# Fitting a nanobody to a DUF2913 family protein

The target, a DUF2913 family protein from Enterobacterales, poses a problem of mixed chemistry. Its helices present leucine and phenylalanine beside charged side chains, with an aspartate-rich loop and a short strand nearby. A binder has to cover the greasy groups while leaving the polar ones access to partners or water.

Target sequence: MTEQNDLFRLTYALETAKDMHWNYRLLSDREWSGRNAVALSAGVNGIYLSRANLDVAFDDSGRQINPLTARLTGNVAGVMKLFNRCGWQAEPESGASLPHQYSLMARQGVPGKGD

Starting nanobody (VHH) sequence: DVQLVESGGGLVQAGGSLRLSCAASGFTFSDYIMYWGRQAPGKGREWVSGITMKKGARYYASSVKGRFTISRDNAKNTLYLQMNNLKPEDTALYYCATMSSSFSDSGKPPNYWGQGTQVTVSS

This is the structural model for those sequences.
């Protein structure tokens, strides 16, 4: 277990991306899906999270306990490296209909995590 | 316009307690992650604690875990930091902040922290 929990490391990564002029949006359910969902632009550096998903992704101690989905546009390889440096992995979600969706998974440096 | 105003700082002896408050306005407070940071003289900014919107998942820096408690009152648009068993190394300017949307074309993140409240812990 690291000194900094999963929520801290994600928050740090998101703030770092904002300092690098990434667009970050925390979307309502209406903005995330349905008729009024926010359209993504492949030409814009963007990180999009669901507000409802983020709020329930962590336990009281800030450890990830539920899946977290991000939509990533622009220099995705770059932001994936940033997440990795902060102990988070972004993996493309399967399914051709959602090309910008990634599963965010917290990574711990402790042997045996994820097994 | 976003405004965050910290209060509750002061001079306290080691082992004592303080409760910091952060009054928020100009945004829908309950929609955002809130956090406390601090900056000691001659040092960089340090993340102290954070709390999510409604569920209230929390994080703490290892140096304060077990001694500090973050909380929020969404009805009052107020963020709190209860600080117990204070140590001289906790001496710093404490500020609250939020992680906001960054749709601006300005190239800089908006200033979403306040002026801070000074906490000084004497031996």
């Amino acid at each position: 277990m690291t000194e900094q929990n999963d929520l801290f490391r994600l928050t740090y990564a998101l703030e770092t991306a904002k300092d690098m002029h990434w667009n970050y949006r925390l979307l309502s359910d209406r903005e995330w899906s349905g008729r009024n969902a926010v359209a993504l632009s492949a030409g814009v550096n963007g990180i999009y999270l669901s507000r409802a998903n983020l709020d329930v992704a962590f336990d009281d101690s800030g450890r990830q306990i539920n899946p977290l989905t991000a939509r990533l546009t622009g220099n995705v390889a770059g932001v994936m490296k940033l997440f990795n440096r902060c102990g988070w992995q972004a993996e493309p979600e399967s399914g051709a209909s959602l090309p910008h969706q990634y599963s965010l998974m917290a990574r711990q440096g402790v042997p045996g995590k994820g097994d | 316009d976003v405004q965050l105003v910290e209060s509750g700082g002061g001079l306290v002896q080691a082992g004592g307690s303080l409760r910091l408050s952060c009054a928020a306005s100009g945004f829908t407070f309950s929609d955002y992650i809130m956090y406390w940071g601090r900056q000691a003289p001659g040092k960089g900014r340090e993340w102290v604690s954070g709390i999510t919107m409604k569920k209230g998942a929390r994080y703490y820096a290892s140096s304060v875990k077990g001694r500090f408690t973050i909380s929020r009152d969404n009805a009052k648009n107020t963020l709190y930091l209860q600080m117990n068993n204070l140590k001289p190394e906790d001496t710093a300017l404490y500020y609250c902040a939020t992680m906001s949307s960054s749709f601006s074309d300005s190239g800089k993140p908006p200033n979403y922290w306040g002026q801070g409240t000074q906490v000084t812990v004497s031996s």

All structures and outcomes here come from computation, and none is measured in an experiment. Residues are numbered sequentially along each chain, without an antibody numbering scheme, and CDR1 to CDR3 are the nanobody's variable loops. Each mutant is built from the running best, initially the starting design, and its substitution is carried forward only if it ranks better.

## 1. Y35H

Y35H, in CDR1, ranks far worse than the starting design. Binder Tyr35 only grazes target Glu15, yet with the smaller, more polar histidine the complex cannot be modelled reliably. So light a contact does not explain so large a drop.

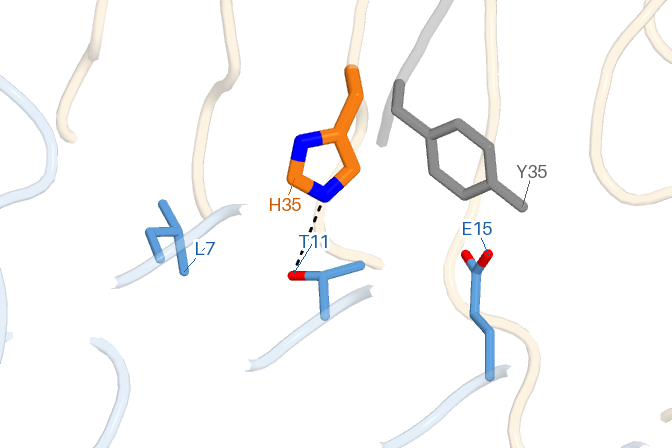
Y35H beside target Leu7, Thr11 and Glu15, with the old side chain in gray, the new one in orange and target residues in blue. Here and below, any dashes link polar atoms that lie close in one sampled model; the text counts only contacts that most of the models share.

## 2. R58T

The CDR2 substitution R58T comes out far behind in the prediction. Binder Arg58 uses its backbone to hydrogen-bond with target Asn5 and the backbone of target Asp60. Threonine has the same backbone groups, but the mutant's placement is uncertain, leaving the cause open.

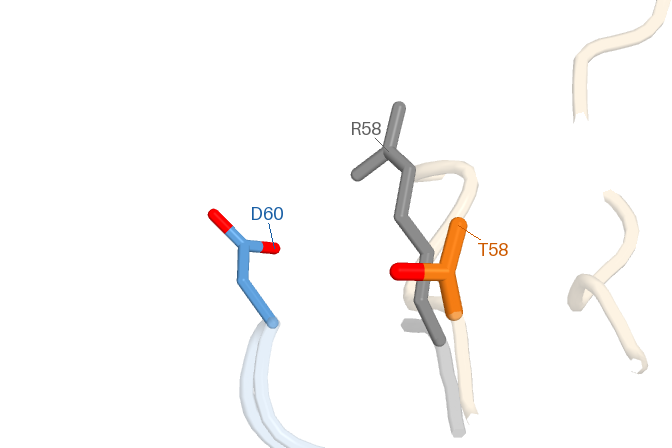
R58T shown with target Asp60.

## 3. Y59L

By the score, Y59L in CDR2 is far inferior. Binder Tyr59 rests against Leu7, Phe8 and Thr11 on a target helix, whereas the leucine mutant finds no dependable binding mode. Leucine is hydrophobic too, so the reach and flat shape of the ring may be what this patch favors.

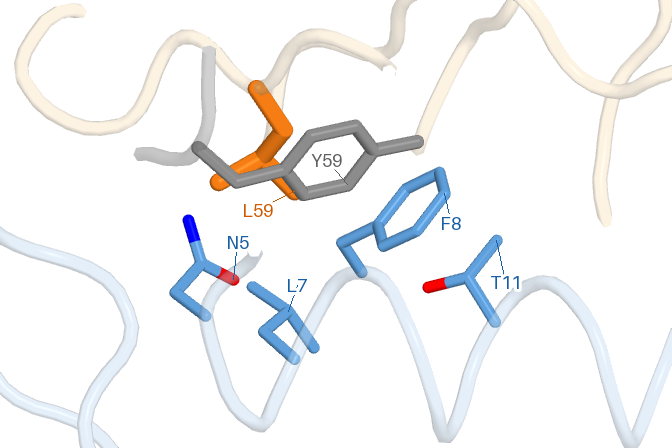
Y59L among target Asn5, Leu7, Phe8 and Thr11.

## 4. M99K

M99K, in CDR3, ranks far worse. Binder Met99 lies against target Thr11, Leu14 and Glu15, and the lysine mutant cannot be placed with confidence. Although lysine could in principle pair with the glutamate, bringing its charge into a partly nonpolar patch probably costs more than the pairing returns.

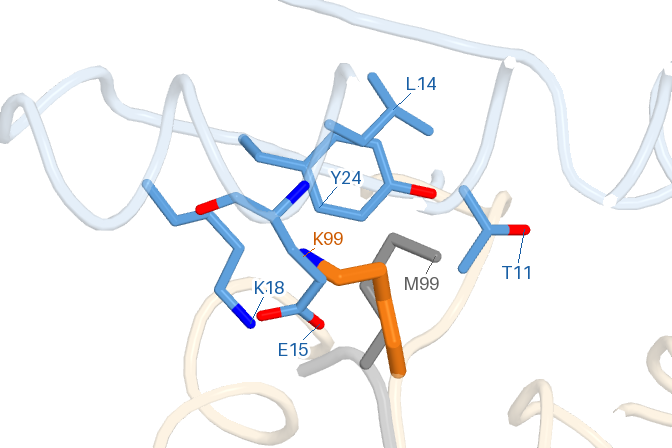
M99K laid onto the earlier design's pose, with target Thr11, Leu14, Glu15, Lys18 and Tyr24.

## 5. M53Y

With M53Y in CDR2, the design falls far behind in the prediction. Binder Met53 fits against target Leu26, Arg51 and Asp55, and its backbone hydrogen-bonds to that aspartate. Tyrosine yields no trustworthy complex, perhaps because a rigid ring cannot follow the contour that flexible methionine does.

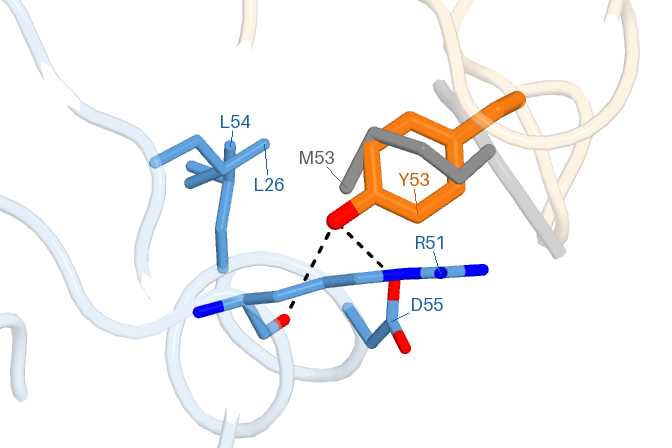
M53Y near target Leu26, Arg51, Leu54 and Asp55.

## 6. K55R

K55R, in CDR2, ranks better and becomes the running best. Like the lysine before it, binder Arg55 leans on target Asp55 and hydrogen-bonds to it through the backbone. Elsewhere, binder Ser101 loses its hydrogen bond to the backbone of target Tyr24. These contacts do not explain the gain, though arginine's broad, positively charged tip may suit the acidic surroundings.

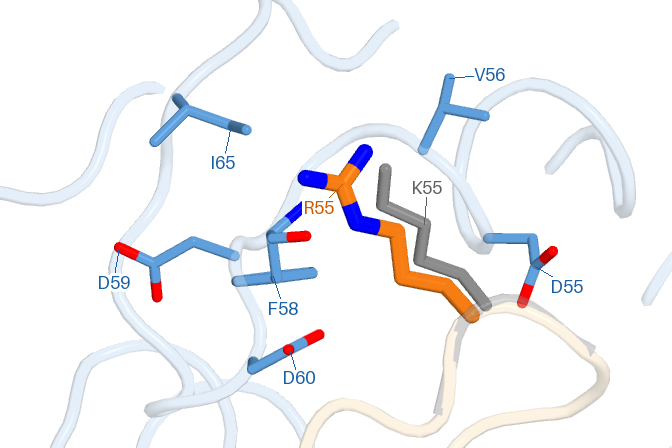
K55R with target Asp55, Val56, Phe58, Asp59, Asp60 and Ile65.

## 7. A57V

A57V, in CDR2, is far inferior by the score to the running best, which now carries K55R. Binder Ala57 brushes target Leu7 and the target loop residues Phe58, Asp59, Asp60 and Gly62. Valine leaves the binding mode unresolved, suggesting too little room for a branched side chain.

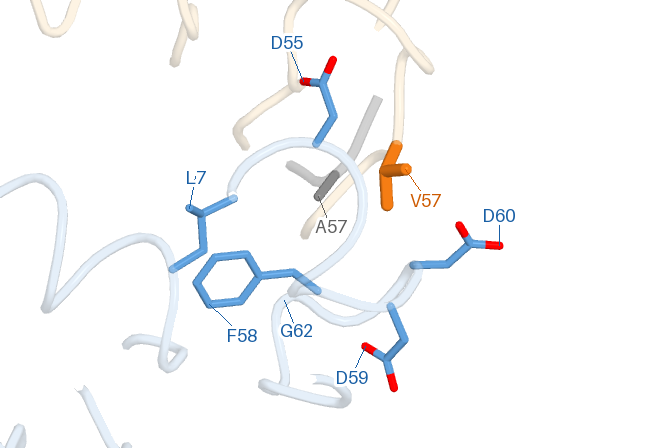
A57V surrounded by target Leu7, Asp55, Phe58, Asp59, Asp60 and Gly62.

## 8. D31E

The CDR1 mutant D31E comes out behind in the prediction. In the running best, binder Asp31 meets target Arg51 through packing, a backbone hydrogen bond and a salt bridge, and glutamate keeps them all. The contacts give no reason for the decline, although a longer side chain may be costlier to hold still.

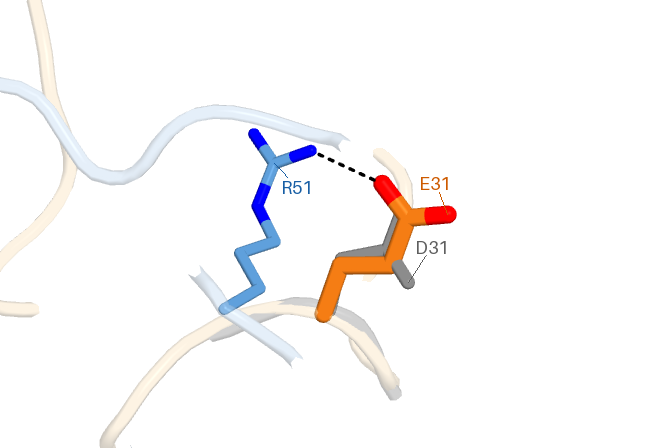
D31E next to target Arg51.

## 9. R58T

On the K55R background, R58T again ranks far worse. Binder Thr58 retains the backbone hydrogen bonds to target Asn5 and Asp60, and adds a side-chain bond to the latter's backbone. Binder Ser101 also regains its bond to target Tyr24. These gains do not account for the result, but losing a positive charge beside an acidic loop might.

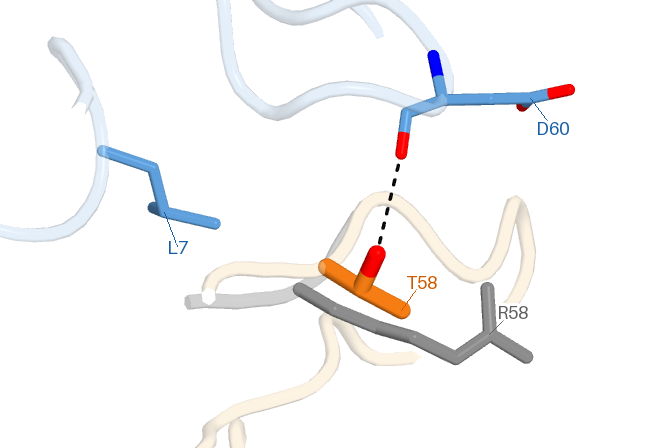
R58T with target Leu7 and Asp60.

## 10. Y59L

Y59L, now alongside K55R, remains far inferior by the score. Where binder Tyr59 covers target Leu7, Phe8 and Thr11, leucine again gives no reliable arrangement. The apparent need for the ring survives the nearby change in CDR2.

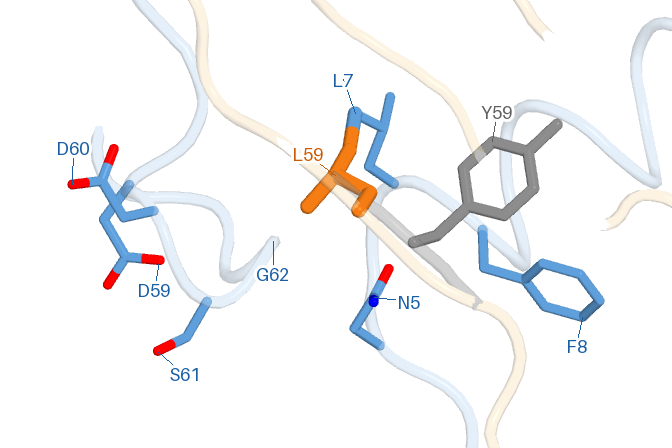
Y59L near target Asn5, Leu7, Phe8 and the loop from Asp59 to Gly62.

## 11. A57R

A57R lands far behind in the prediction. Binder Ala57 lightly touches the target loop bearing Asp59 and Asp60, so a positive charge looks complementary. The arginine mutant has no well-defined pose, however, and as with valine, bulk is the likely obstacle.

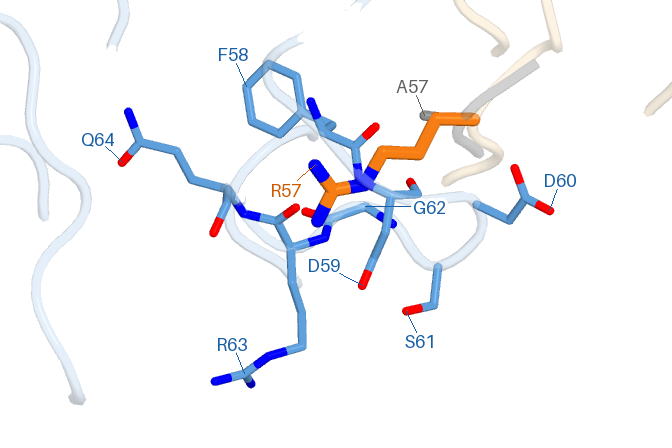
A57R laid onto the earlier design's pose, with the target stretch from Phe58 to Gln64.

## 12. M99E

M99E ranks worse than the running best. Binder Met99 sits against target Thr11 and Glu15, while glutamate only skims target Glu15, Tyr24, Leu26 and Arg51. Binder Tyr35 gains packing with target Thr11, as does binder Ser101 with target Tyr24. Against that, the binder's framework residue Trp47 loses its packing against target Thr11 and Glu15, and binder Asp31 loses its salt bridge to target Arg51. An acid placed near another acid plausibly shifts the wider interface.

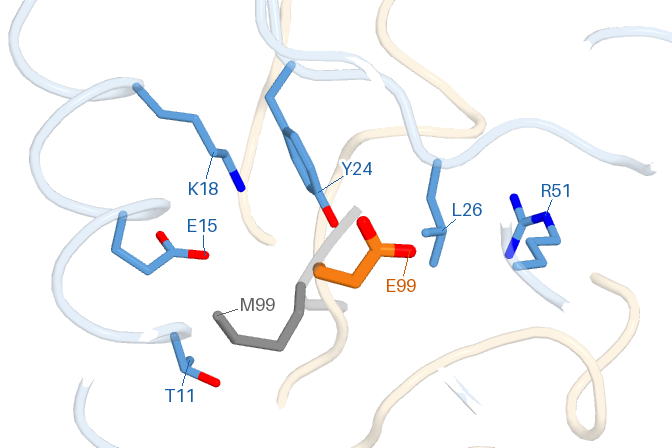
M99E among target Thr11, Glu15, Lys18, Tyr24, Leu26 and Arg51.

## 13. R55W

By the score, R55W is far inferior. Binder Arg55 offers target Asp55 packing and a backbone hydrogen bond, but the tryptophan mutant cannot be positioned reliably. A bulky, neutral ring probably suits this acidic area less than either lysine or arginine.

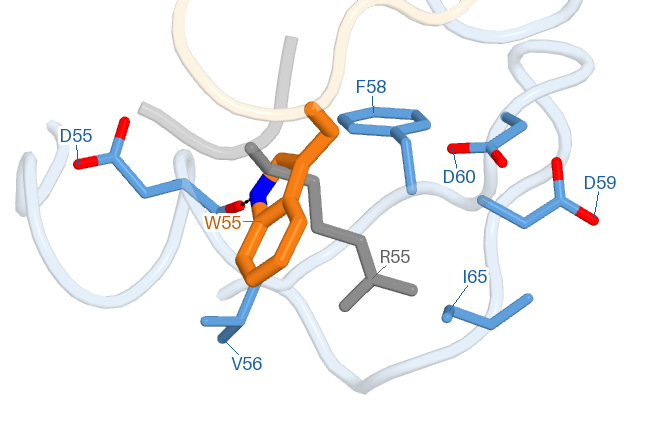
R55W beside target Asp55, Val56, Phe58, Asp59, Asp60 and Ile65.

## 14. T52Y

T52Y, in CDR2, ranks far worse. Compact binder Thr52 is tucked against target Leu7, and tyrosine leaves the complex uncertain. Extra hydrophobic surface helps only where it fits, and here it may crowd the target helix.

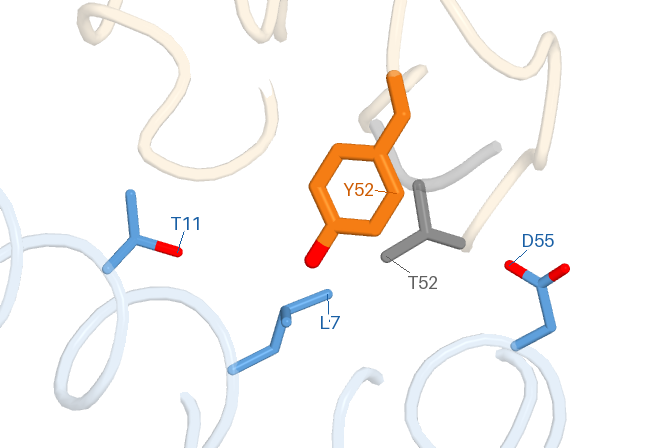
T52Y with target Leu7, Thr11 and Asp55.

## 15. A57K

The prediction puts A57K far behind. The faint contacts of binder Ala57 with target Leu7 and the acidic loop give way to an unreliable model. Valine, arginine and lysine differ in shape and charge but all exceed alanine in size, which makes limited space the simplest reading.

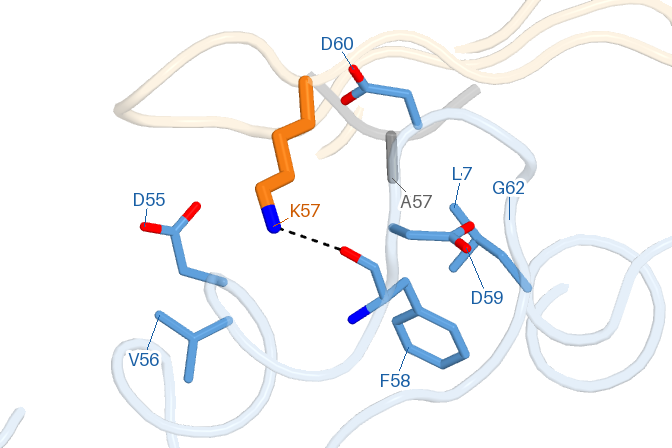
A57K near target Leu7, Asp55, Val56, Phe58, Asp59, Asp60 and Gly62.

## 16. S100R

The CDR3 substitution S100R is far inferior by the score. Binder Ser100 makes only glancing contact with target Lys18, and no convincing complex emerges with arginine. Crowding or repulsion from that lysine could be responsible, and this mutant cannot separate the two.

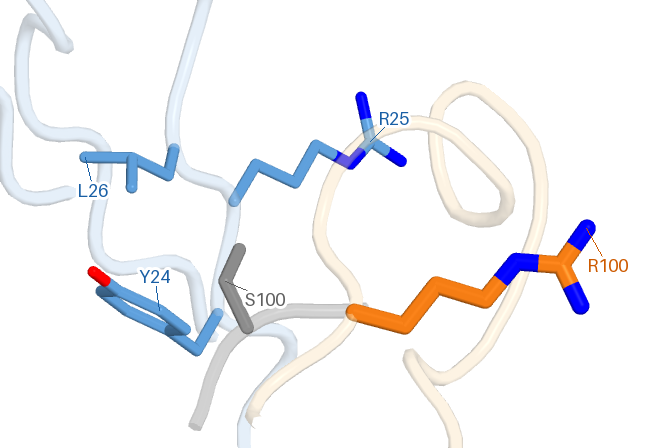
S100R alongside target Tyr24, Arg25 and Leu26.

## 17. Y59P

Y59P ranks far worse. It removes the binder ring that lies on target Leu7, Phe8 and Thr11, and the mutant's pose is in doubt. Proline also restricts the backbone and lacks an amide hydrogen, but the leucine results suggest that losing tyrosine is damaging enough.

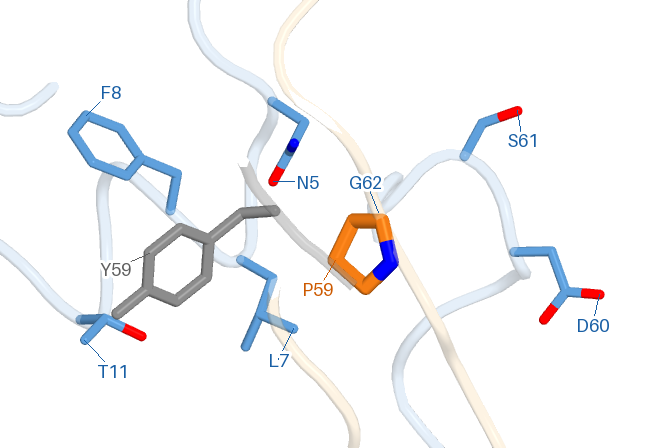
Y59P with target Asn5, Leu7, Phe8, Thr11 and the loop from Asp60 to Gly62.

## 18. F103Y

F103Y, in CDR3, comes out ahead in the prediction and joins K55R in the running best. Binder Phe103 has no consistent contact with the target, whereas Tyr103 settles against target Arg25. The neighboring binder backbone gains hydrogen bonds, from Ser100 to target Lys18, Ser102 to the backbone of target Tyr24, and Ser104 to target Asn23. Meanwhile binder Tyr59 loses its packing with target Thr11.

Tyrosine adds only a hydroxyl. The more polar ring may sit more comfortably by the arginine, helping CDR3 line up along the target strand.

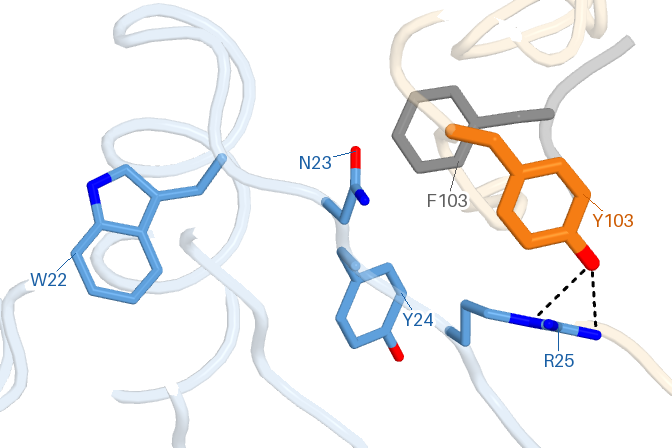
F103Y beside target Trp22, Asn23, Tyr24 and Arg25.

## 19. M99E

Added to K55R/F103Y, M99E ranks far worse. Binder Met99 now nestles among target Thr11, Leu14, Glu15 and Tyr24. Glutamate forms a salt bridge with target Lys18, but also sits close to the like charge of target Glu15. Binder Trp47 loses its packing with target Phe8, binder Ser101 its hydrogen bond to the backbone of target Leu26, and binder Tyr103 its packing with target Arg25. The new salt bridge apparently cannot repay the repulsion and the lost fit.

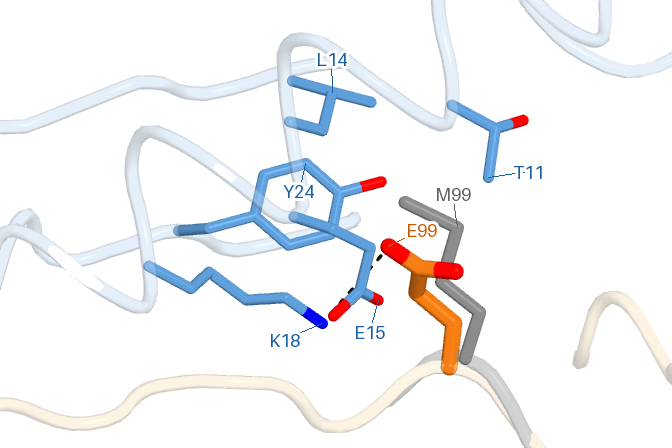
M99E with target Thr11, Leu14, Glu15, Lys18 and Tyr24.

## What this target wants from a binder

The best design overall is K55R/F103Y, which ranks far better than the start and has a confidently predicted interface.

Final sequence: DVQLVESGGGLVQAGGSLRLSCAASGFTFSDYIMYWGRQAPGKGREWVSGITMKRGARYYASSVKGRFTISRDNAKNTLYLQMNNLKPEDTALYYCATMSSSYSDSGKPPNYWGQGTQVTVSS

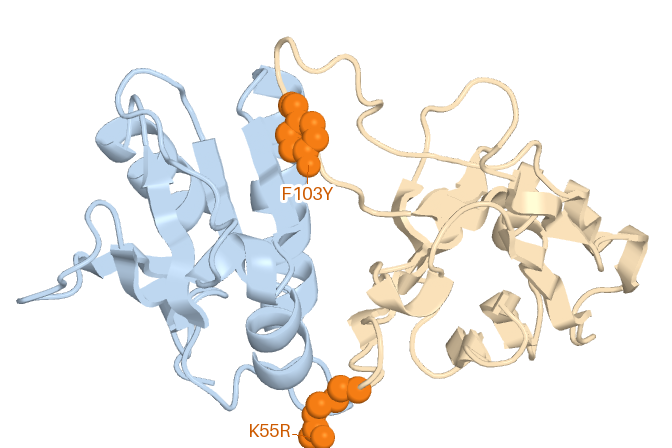
The whole final complex, with the target in pale blue, the binder in pale orange and the K55R/F103Y side chains as orange spheres.

The predictions favor uncharged cover over the target's helical patch. Binder Trp47, Thr52 and Tyr59 between them cover target Leu7, Phe8, Thr11 and Glu15, while binder Met99 reaches from that helix to target Tyr24. Binder position 59 does best with its aromatic ring, and position 99 with a flexible, neutral side chain.

Around target Asp55 and the acidic loop, the modelled hydrogen bonds come from the backbone of binder Met53, Lys54, Arg55 and Arg58. Side chains still matter: arginine is preferred at binder positions 55 and 58, and small alanine at 57, against target Phe58. In CDR1, aspartate outranks glutamate at position 31, facing target Arg51, and tyrosine outranks histidine at 35.

Along the target strand, the predictions favor binder Tyr103 against target Arg25, with the surrounding CDR3 serines hydrogen-bonding to the strand and to target Lys18. Binder Asn111 adds hydrogen bonds to target Glu15 and Lys18.

On the binder, the predictions argue against large rings at 52, 53 and 55, added bulk at 57, either charge at 99, and arginine at 100. At this site, an opposite charge nearby is not enough to recommend a substitution, because the side chain must also suit the space and its other neighbors.